# Fitting a nanobody to the BrnT toxin

A protein surface that mixes aromatic rings, acidic side chains and exposed backbone poses a chemical problem. A binder has to cover the nonpolar patches while replacing the hydrogen bonds that nearby polar groups would otherwise make with water. The target here, a BrnT family toxin from the Rhizobium/Agrobacterium group, offered such a surface where a helix met a β-sheet.

Target sequence: MKITFDETKRAKTLRERQLDMAHLTIDFFEHATVFEARDDRFMAIGEFDGLAVTVIFKFLGTEAISVISFRRASRKERTWI

Starting nanobody (VHH): QVQLVESGGGLVQAGGSLRLACIASGRTVVLKTMAWFRQAPGKEREFVAAIRLISGTTYYGESVKGRFTISRDNAKNTVYLQMNRLKPEDTAVYFCAATYNSGGDVSDPDDYSFWGQGTQVTVSS

Predicted starting complex, target first:
């Protein structure tokens, strides 16, 4: 299983939020609480480097995960960790 | 809570194939692992196969490796068991199992919180 992302989106997220999509691992997703969302997207809420975070993603077949959004979890979202 | 419904069982000749499906319904939180176990009359429940739903990592019992394939469709909350080159000793009730836990021993039935009703697979010679 590989993790992919848009490189422009990665650079913006790192600049503005100090979160790097390239550091996400399969282990993060395995331990996160995962919800279904619209358009075959999913939302993972979990811990990353000691931070509560939320990742929006989709599956690309059976081979990869595409990260769409990576941000700090809201107060409501943190209750799932 | 979570309900698991199996389908696809039936009678098949040795050397044949069947495809089982297990559909999960209930809570919107995604399950972490789903598995197939089987039990023949007078025997203990036997681990068949498991899949980690996020990573897609698969595990197989020794007696089915190379013949059975487990797969998932997360959009449909469904797990499949493709059973090829079936033998009479594959005759059993096949149970779907699931858990929210992301650790543990996938081959241990005690690690699974949810179970289906089972579907009969009969392989004739």
């Amino acid at each position: 299983m590989k993790i992919t992302f848009d490189e422009t989106k990665r650079a913006k997220t790192l600049r503005e939020r100090q979160l790097d999509m390239a550091h996400l691992t399969i282990d993060f997703f395995e331990h996160a609480t995962v919800f279904e969302a619209r358009d075959d997207r999913f939302m993972a809420i979990g811990e990353f480097d000691g931070l509560a975070v939320t990742v929006i993603f989709k599956f690309l077949g059976t081979e990869a995960i595409s990260v769409i959004s990576f941000r700090r979890a809201s107060r409501k979202e943190r209750t799932w960790i | 809570q979570v309900q698991l419904v199996e389908s696809g069982g039936g009678l098949v000749q040795a050397g044949g194939s069947l495809r089982l499906a297990c559909i999960a319904s209930g809570r919107t939180v995604v399950l972490k692992t789903m598995a197939w176990f089987r039990q023949a009359p007078g025997k203990e429940r036997e681990f068949v196969a498991a899949i980690r739903l996020i990573s897609g990592t698969t595990y197989y019992g020794e007696s089915v490796k190379g013949r059975f394939t487990i797969s998932r469709d997360n959009a449909k909350n469904t797990v499949y068991l493709q059973m090829n080159r079936l033998k009479p000793e594959d005759t059993a009730v096949y149970f779907c199992a699931a858990t929210y836990n992301s650790g543990g021993d996938v081959s241990d039935p005690d690690d699974y919180s949810f179970w289906g009703q089972g579907t009969q697979v009969t392989v004739s010679s």

All structures and binding outcomes below were computed, and none was measured. Residues are numbered sequentially along each chain, without an antibody numbering scheme.

The starting nanobody met the target's strand from Thr33 to Glu36 with CDR1, and the helix bearing Phe29 and Glu30 with both CDR1 and CDR2. Binder framework residues Asn74 and Asn77 reached target Phe59 and Glu36, respectively. Each variant was built on, and compared with, the best design so far.

## I54G

Binder Ile54, in CDR2, rested against target Phe29. Replacing it with glycine was computed to be highly unfavorable, and the edit was dropped. No reliable complex emerged, plausibly because glycine left nothing to cover the aromatic ring.

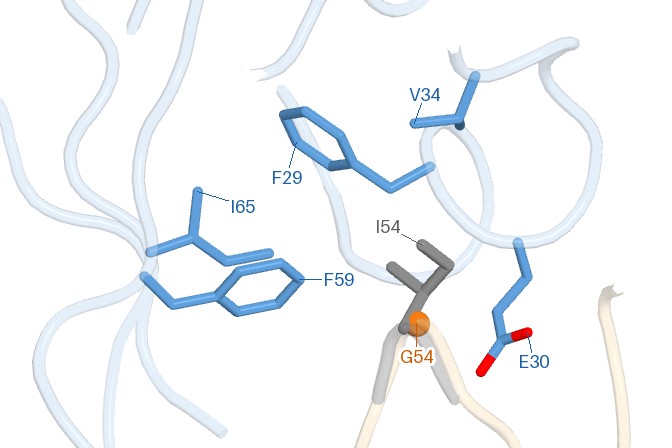
I54G is overlaid on the earlier pose near target Phe29, Val34 and Phe59, with the old side chain gray, the new residue orange and the target blue. Dashes in these pictures mark polar contacts in a single prediction; the discussion ignores those that don't recur across predictions.

## V29I and S102P

In the binder, CDR1 Val29 lay against target Thr33 and Phe35, while CDR3 Ser102 grazed target Glu30 and His31. Predicted affinity increased with this pair of edits, and both were carried forward.

Ile29 kept valine's contacts and also reached target Trp80, while Pro102 settled against target His31. Added nonpolar contact or a stiffer CDR3 could have helped, but the edits' contributions could not be separated.

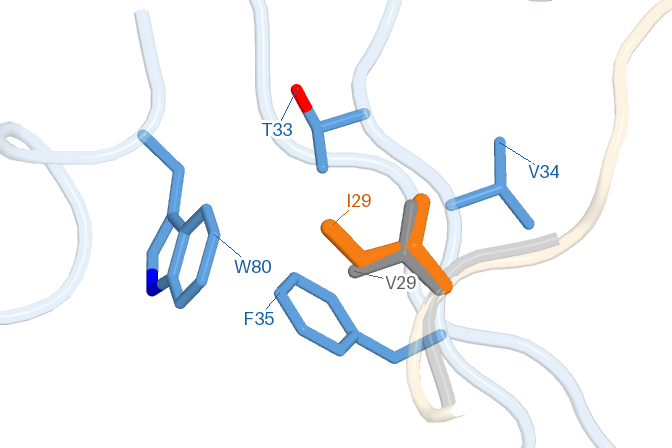
V29I is shown with target Thr33, Phe35 and Trp80.

## R27K and I54T

Binder Arg27, in CDR1, had no stable partner, whereas Ile54 contacted target Phe29. The variant was far inferior by the score and was discarded.

Its placement on the target was uncertain. Threonine is β-branched like isoleucine but smaller and polar, so it may have suited the ring poorly, although an effect of R27K could not be excluded.

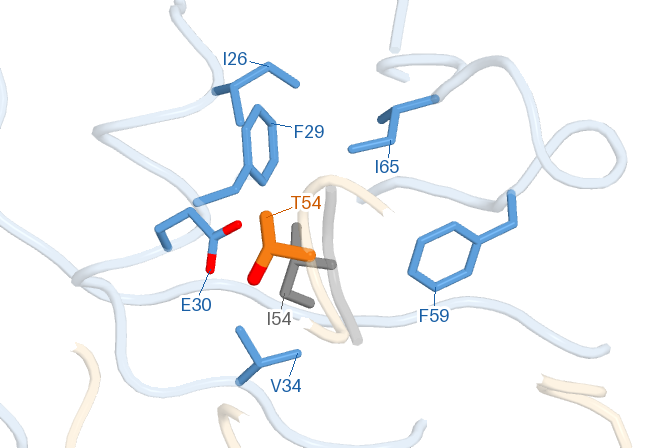
I54T is superimposed on the earlier pose beside target Ile26, Phe29 and Val34.

## I54D and S55L

These edits changed both binder Ile54, on target Phe29, and Ser55, which hydrogen-bonded to target Glu30 through backbone and side chain. Predicted binding was greatly reduced, and neither edit was kept.

No dependable pose was found. Aspartate would bring negative charge to a nonpolar patch beside a glutamate, and leucine lacks serine's hydroxyl. Either could have been responsible.

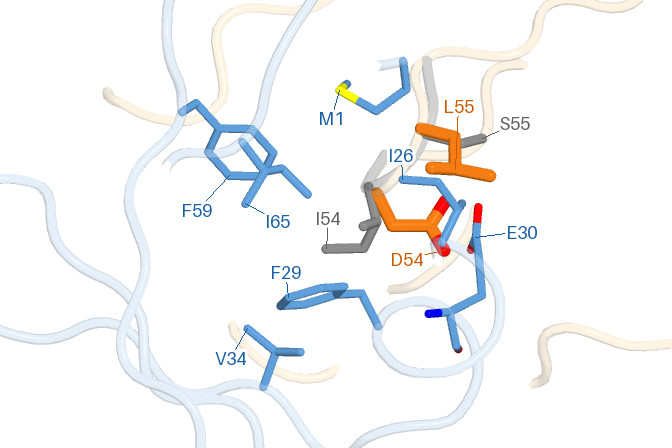
I54D and S55L are laid onto the earlier pose near target Phe29, Glu30 and Phe59.

## I54R and P102Q

Binder Ile54 and Pro102 leaned on target Phe29 and His31, respectively. Changing them together was predicted to be strongly deleterious, so both residues stayed.

The complex could not be modelled with confidence. Long, flexible, polar side chains had replaced compact nonpolar ones, which may have loosened either contact.

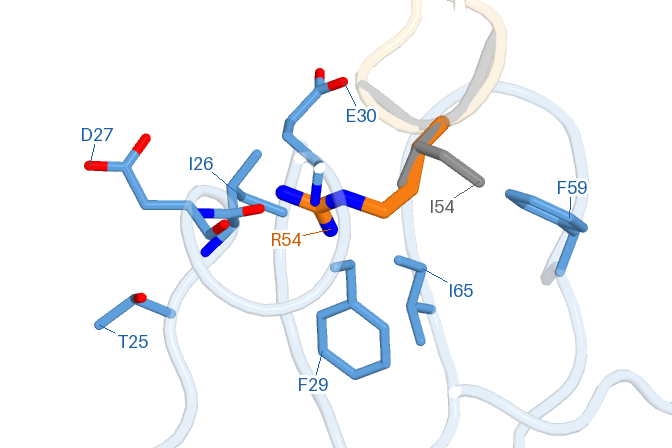
I54R is placed on the earlier pose among target Asp27, Phe29 and Glu30.

## I29S and K32I

Binder Ile29 touched target Thr33, Phe35 and Trp80. Binder Lys32, also in CDR1, lay along target Glu30 and hydrogen-bonded to the backbone of target Phe29, Glu30 and Ala32. Predicted affinity decreased sharply, and the variant was set aside.

No convincing pose remained. Serine offers little nonpolar surface and isoleucine's side chain cannot donate hydrogen bonds, so both sites probably lost useful chemistry.

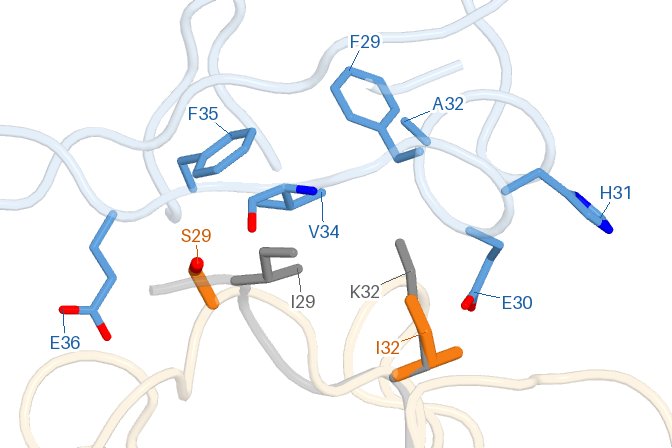
K32I and I29S are overlaid on the earlier pose near target Phe29, Glu30, Ala32 and Phe35.

## G103D and D111S

Neither Gly103 nor Asp111, in the binder's CDR3, contacted the target consistently. The edited design was superior by the score and became the best design so far.

Asp103 formed a hydrogen bond with target His31, whose imidazole is a natural partner for a carboxylate. Ser111 stayed clear of the target. The new bond offered one explanation, though neither edit was tested alone.

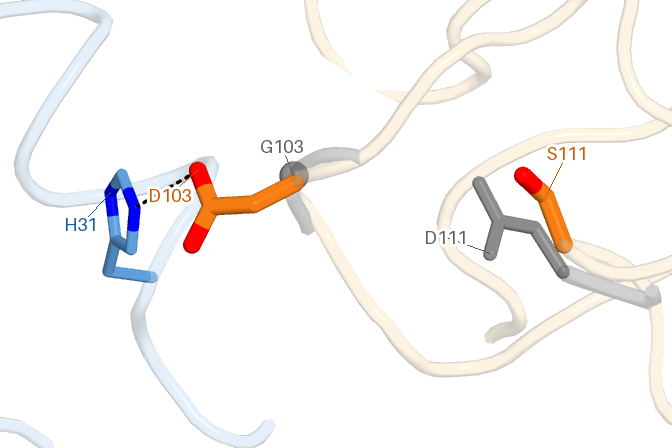
G103D and D111S are shown with target His31.

## K32G

This edit removed only the side chain of binder Lys32, which bonded to the backbone of target Phe29, Glu30 and Ala32. It was computed to be very unfavorable and was rejected.

Gly32 made no lasting contact, and binder Ile29 lost target Trp80, although binder Ser55 gained packing against target Glu30. Backbone carbonyls at the end of a helix lack their usual partners, and lysine's ammonium group probably anchored the binder by satisfying them.

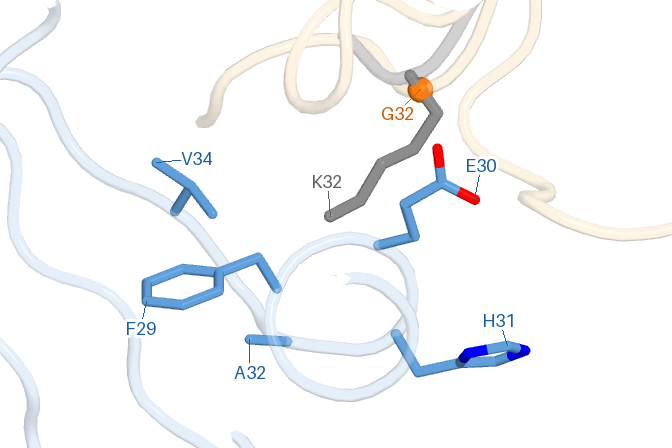
K32G is shown beside target Phe29, Glu30 and Ala32.

## I54L

Binder Ile54, on target Phe29, was exchanged for its isomer. Predicted binding was reduced, and isoleucine was retained.

Leu54 contacted target Phe57 and Phe59 instead of Phe29. Since size and hydrophobicity barely changed, the position of the branch seemed to matter.

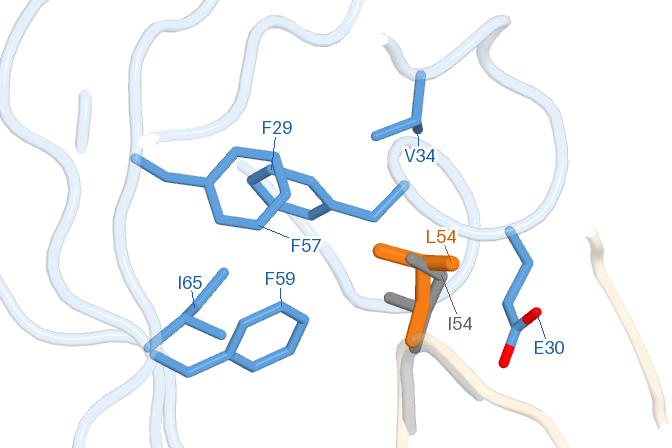
I54L is shown with target Phe29, Phe57 and Phe59.

## I54M

Unbranched methionine next replaced binder Ile54 at target Phe29. This variant was inferior by the score and was not kept.

Met54 touched target Phe29, Glu30, Phe57 and Phe59, so broader contact did not ensure a better prediction. Together with leucine, it suggested a preference for isoleucine's compact, β-branched shape.

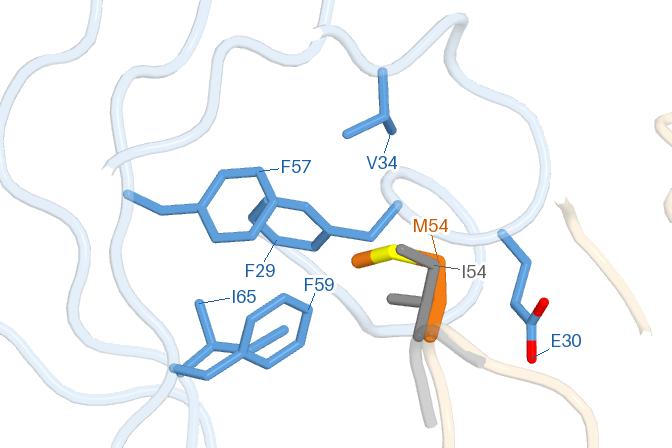
I54M is shown among target Phe29, Glu30, Phe57 and Phe59.

## T28I

Binder Thr28, in CDR1, formed a main-chain hydrogen bond with the backbone of target Glu36. Isoleucine was predicted to be neutral and was not adopted.

Ile28 only brushed target Phe35 and Trp80, and the backbone bond was no longer seen. That bond may have contributed little, or the new contact may have offset its loss.

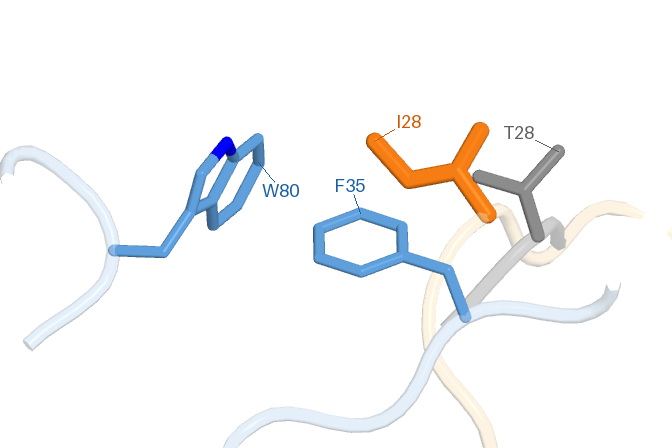
T28I is shown near target Phe35 and Trp80.

## L31P

Binder Leu31, in CDR1, had no regular contact with the target. With proline there, predicted binding was improved, and the edit was carried forward.

Pro31 made no stable contact either, and the bond from binder Asp103 to target His31 disappeared, so contacts did not explain the gain. Proline may have steadied the loop between binder Val30 and Lys32.

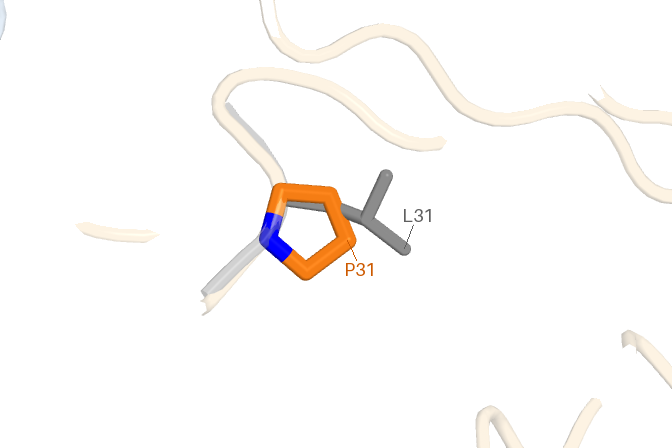
L31P is shown with no target residue close enough to draw.

## P102D

Binder Pro102 rested on target His31. Aspartate decreased predicted affinity substantially, so proline stayed.

Asp102 merely skimmed target Glu30 and His31. Binder Lys32 also lost its bond to the target's Phe29 backbone and its packing on Glu30. Repulsion from that glutamate, or loss of proline's rigidity, may have unsettled the neighboring contacts.

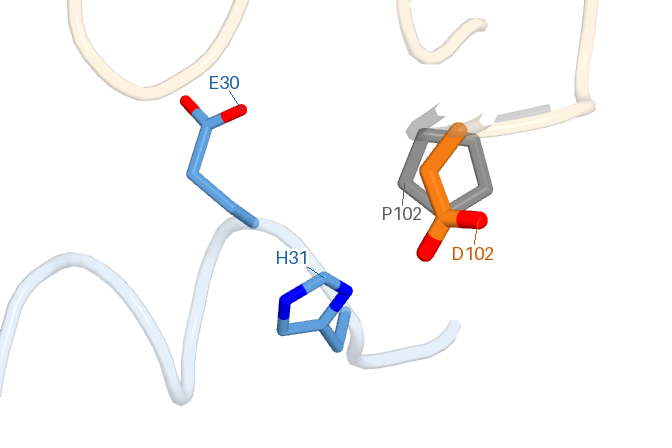
P102D is shown beside target Glu30 and His31.

## V30A

Binder Val30, in CDR1, paired its backbone with that of target Val34 and set its side chain against target Val34 and Phe42. Trimming it to alanine was computed to be unfavorable, and valine was kept.

Ala30 preserved the backbone bond but lost the packing. Binder Ile54 also lost a contact it had by then acquired with target Val34. Valine's methyl groups apparently completed a small hydrophobic cluster.

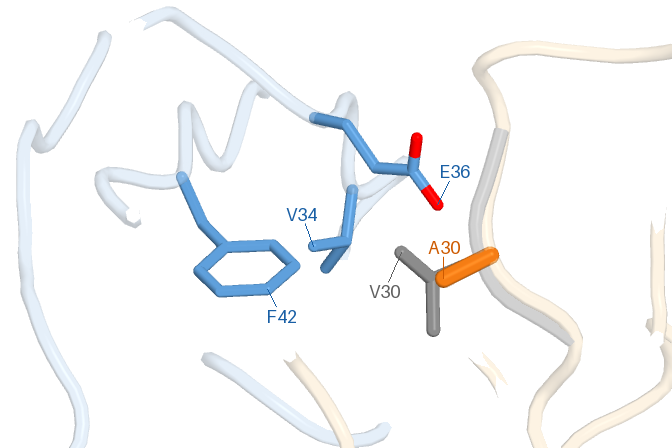
V30A is shown with target Val34, Glu36 and Phe42.

## I29Y and K32R

Binder Ile29 lay on target Thr33, Phe35 and Trp80, while Lys32 bonded to the backbone at the target helix's end. Enlarging both was predicted to be highly deleterious, and the edits were discarded.

Tyr29 touched the same residues as isoleucine. Arg32 still bonded to the backbone of target Glu30 and Ala32, but no longer to Phe29. Its broad guanidinium may have fitted poorly, or tyrosine may have been too bulky; the pair left this unresolved.

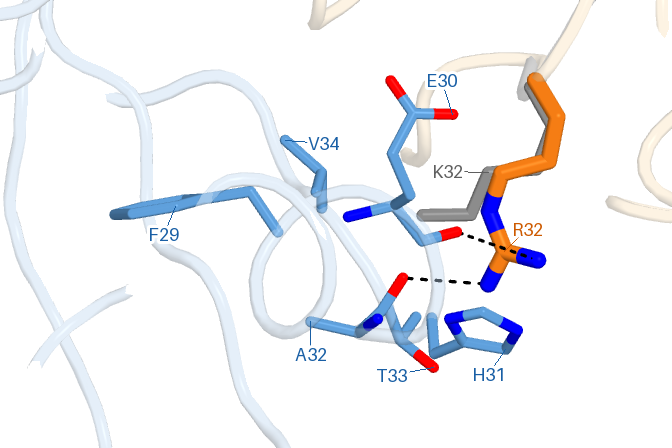
K32R is shown with target Phe29, Glu30 and Ala32.

## T28V

Valine replaced the similarly shaped binder Thr28, whose backbone bonded to target Glu36. Predicted binding was essentially unchanged, and threonine remained.

Val28 kept the backbone bond. As with isoleucine, losing the hydroxyl appeared to cost little.

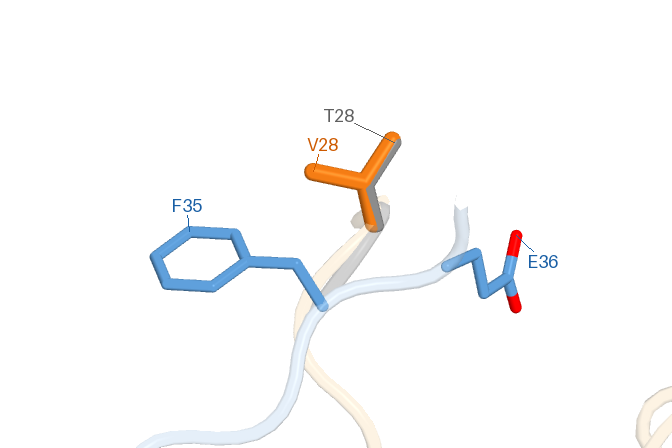
T28V is shown near target Phe35 and Glu36.

## D108S

Binder Asp108, in CDR3, had no persistent partner on the target. Serine was predicted to be beneficial, giving a new best design so far.

Ser108 also stayed out of the interface, so no direct contact accounted for the result. Removing negative charge might have eased the approach to an acidic site or altered the loop's conformation.

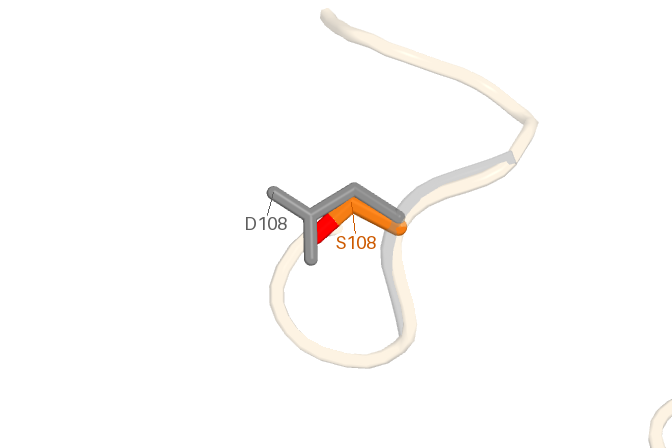
D108S is shown without target residues, none being near enough.

## I29L

Binder Ile29 spanned target Thr33, Phe35 and Trp80. Leucine left predicted affinity about the same and was not taken up.

Leu29 retained only target Phe35, which binder Val30 now touched as well. This position seemed more forgiving of shape than binder position 54, and reaching Trp80 appeared dispensable.

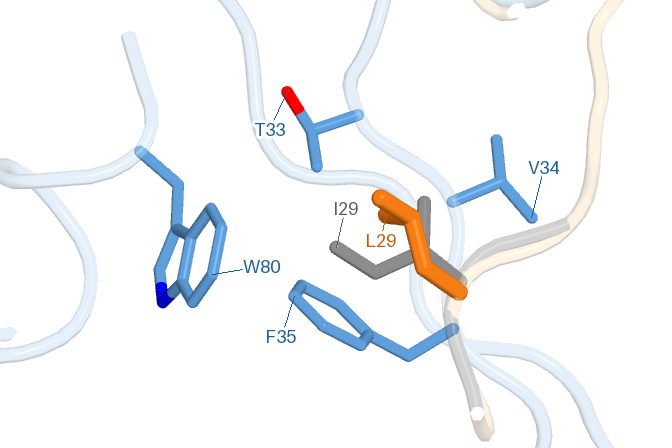
I29L is shown with target Thr33, Phe35 and Trp80.

## K32I and I54L

Binder Lys32 bonded to the backbone of target Phe29, Glu30 and Ala32, while Ile54 contacted target Phe29 and Val34. The double edit greatly reduced predicted binding and was rejected.

Ile32 touched target Glu30 without hydrogen bonding, and Leu54 again shifted to target Phe57 and Phe59. I54L alone had been less damaging in an earlier design, suggesting that losing the lysine added to the penalty.

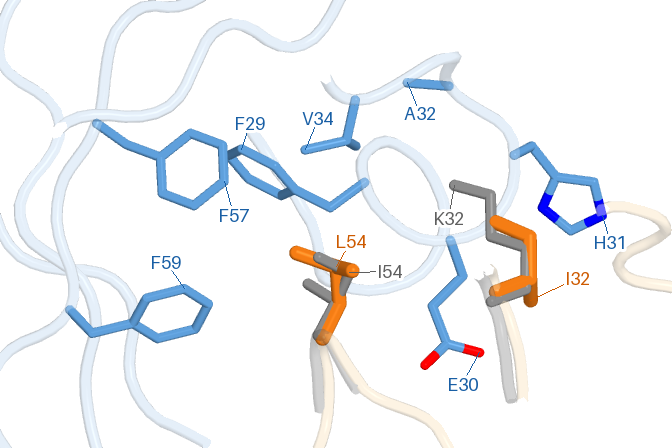
I54L and K32I are shown with target Phe29, Glu30, Ala32, Phe57 and Phe59.

## The resulting design

The best design overall was the D108S variant, which also carried V29I, L31P, S102P, G103D and D111S. It was far superior to the start by the score. Its interface was predicted with confidence and again included the bond from binder Asp103 to target His31.

Final sequence: QVQLVESGGGLVQAGGSLRLACIASGRTIVPKTMAWFRQAPGKEREFVAAIRLISGTTYYGESVKGRFTISRDNAKNTVYLQMNRLKPEDTAVYFCAATYNPDGDVSSPDSYSFWGQGTQVTVSS

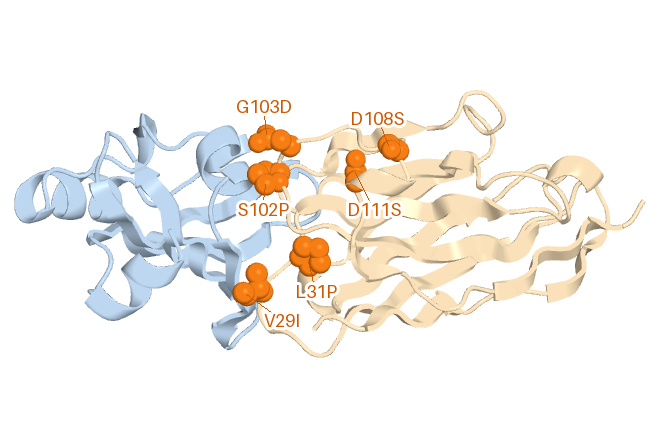
The final complex shows the target in pale blue, the binder in pale orange and the side chains that differ from the start as orange spheres.

## What this target wants from a binder

The predictions favored a binder that held the helix end and the adjoining strand together. They favored lysine at binder position 32 for the backbone of target Phe29, Glu30 and Ala32, and isoleucine at 54 for target Phe29 and Val34. Along the strand, they favored valine at binder position 30 against target Val34 and Phe42, and a medium aliphatic side chain at 29 against target Phe35. Binder position 28 accepted threonine, valine or isoleucine.

Near target His31, the favored design placed proline at binder position 102 and aspartate at 103, though each arrived with another edit. It preserved binder Ser55 at target Glu30, Asn74 at target Phe42 and Phe59, and Asn77 at target Glu36, none of which was tested alone. Away from direct contact, the predictions favored binder Pro31 and Ser108.

They argued against removing the binder's Lys32 side chain, shrinking Val30, putting aspartate at 102, or replacing Ile54, even with another hydrophobic residue of similar size.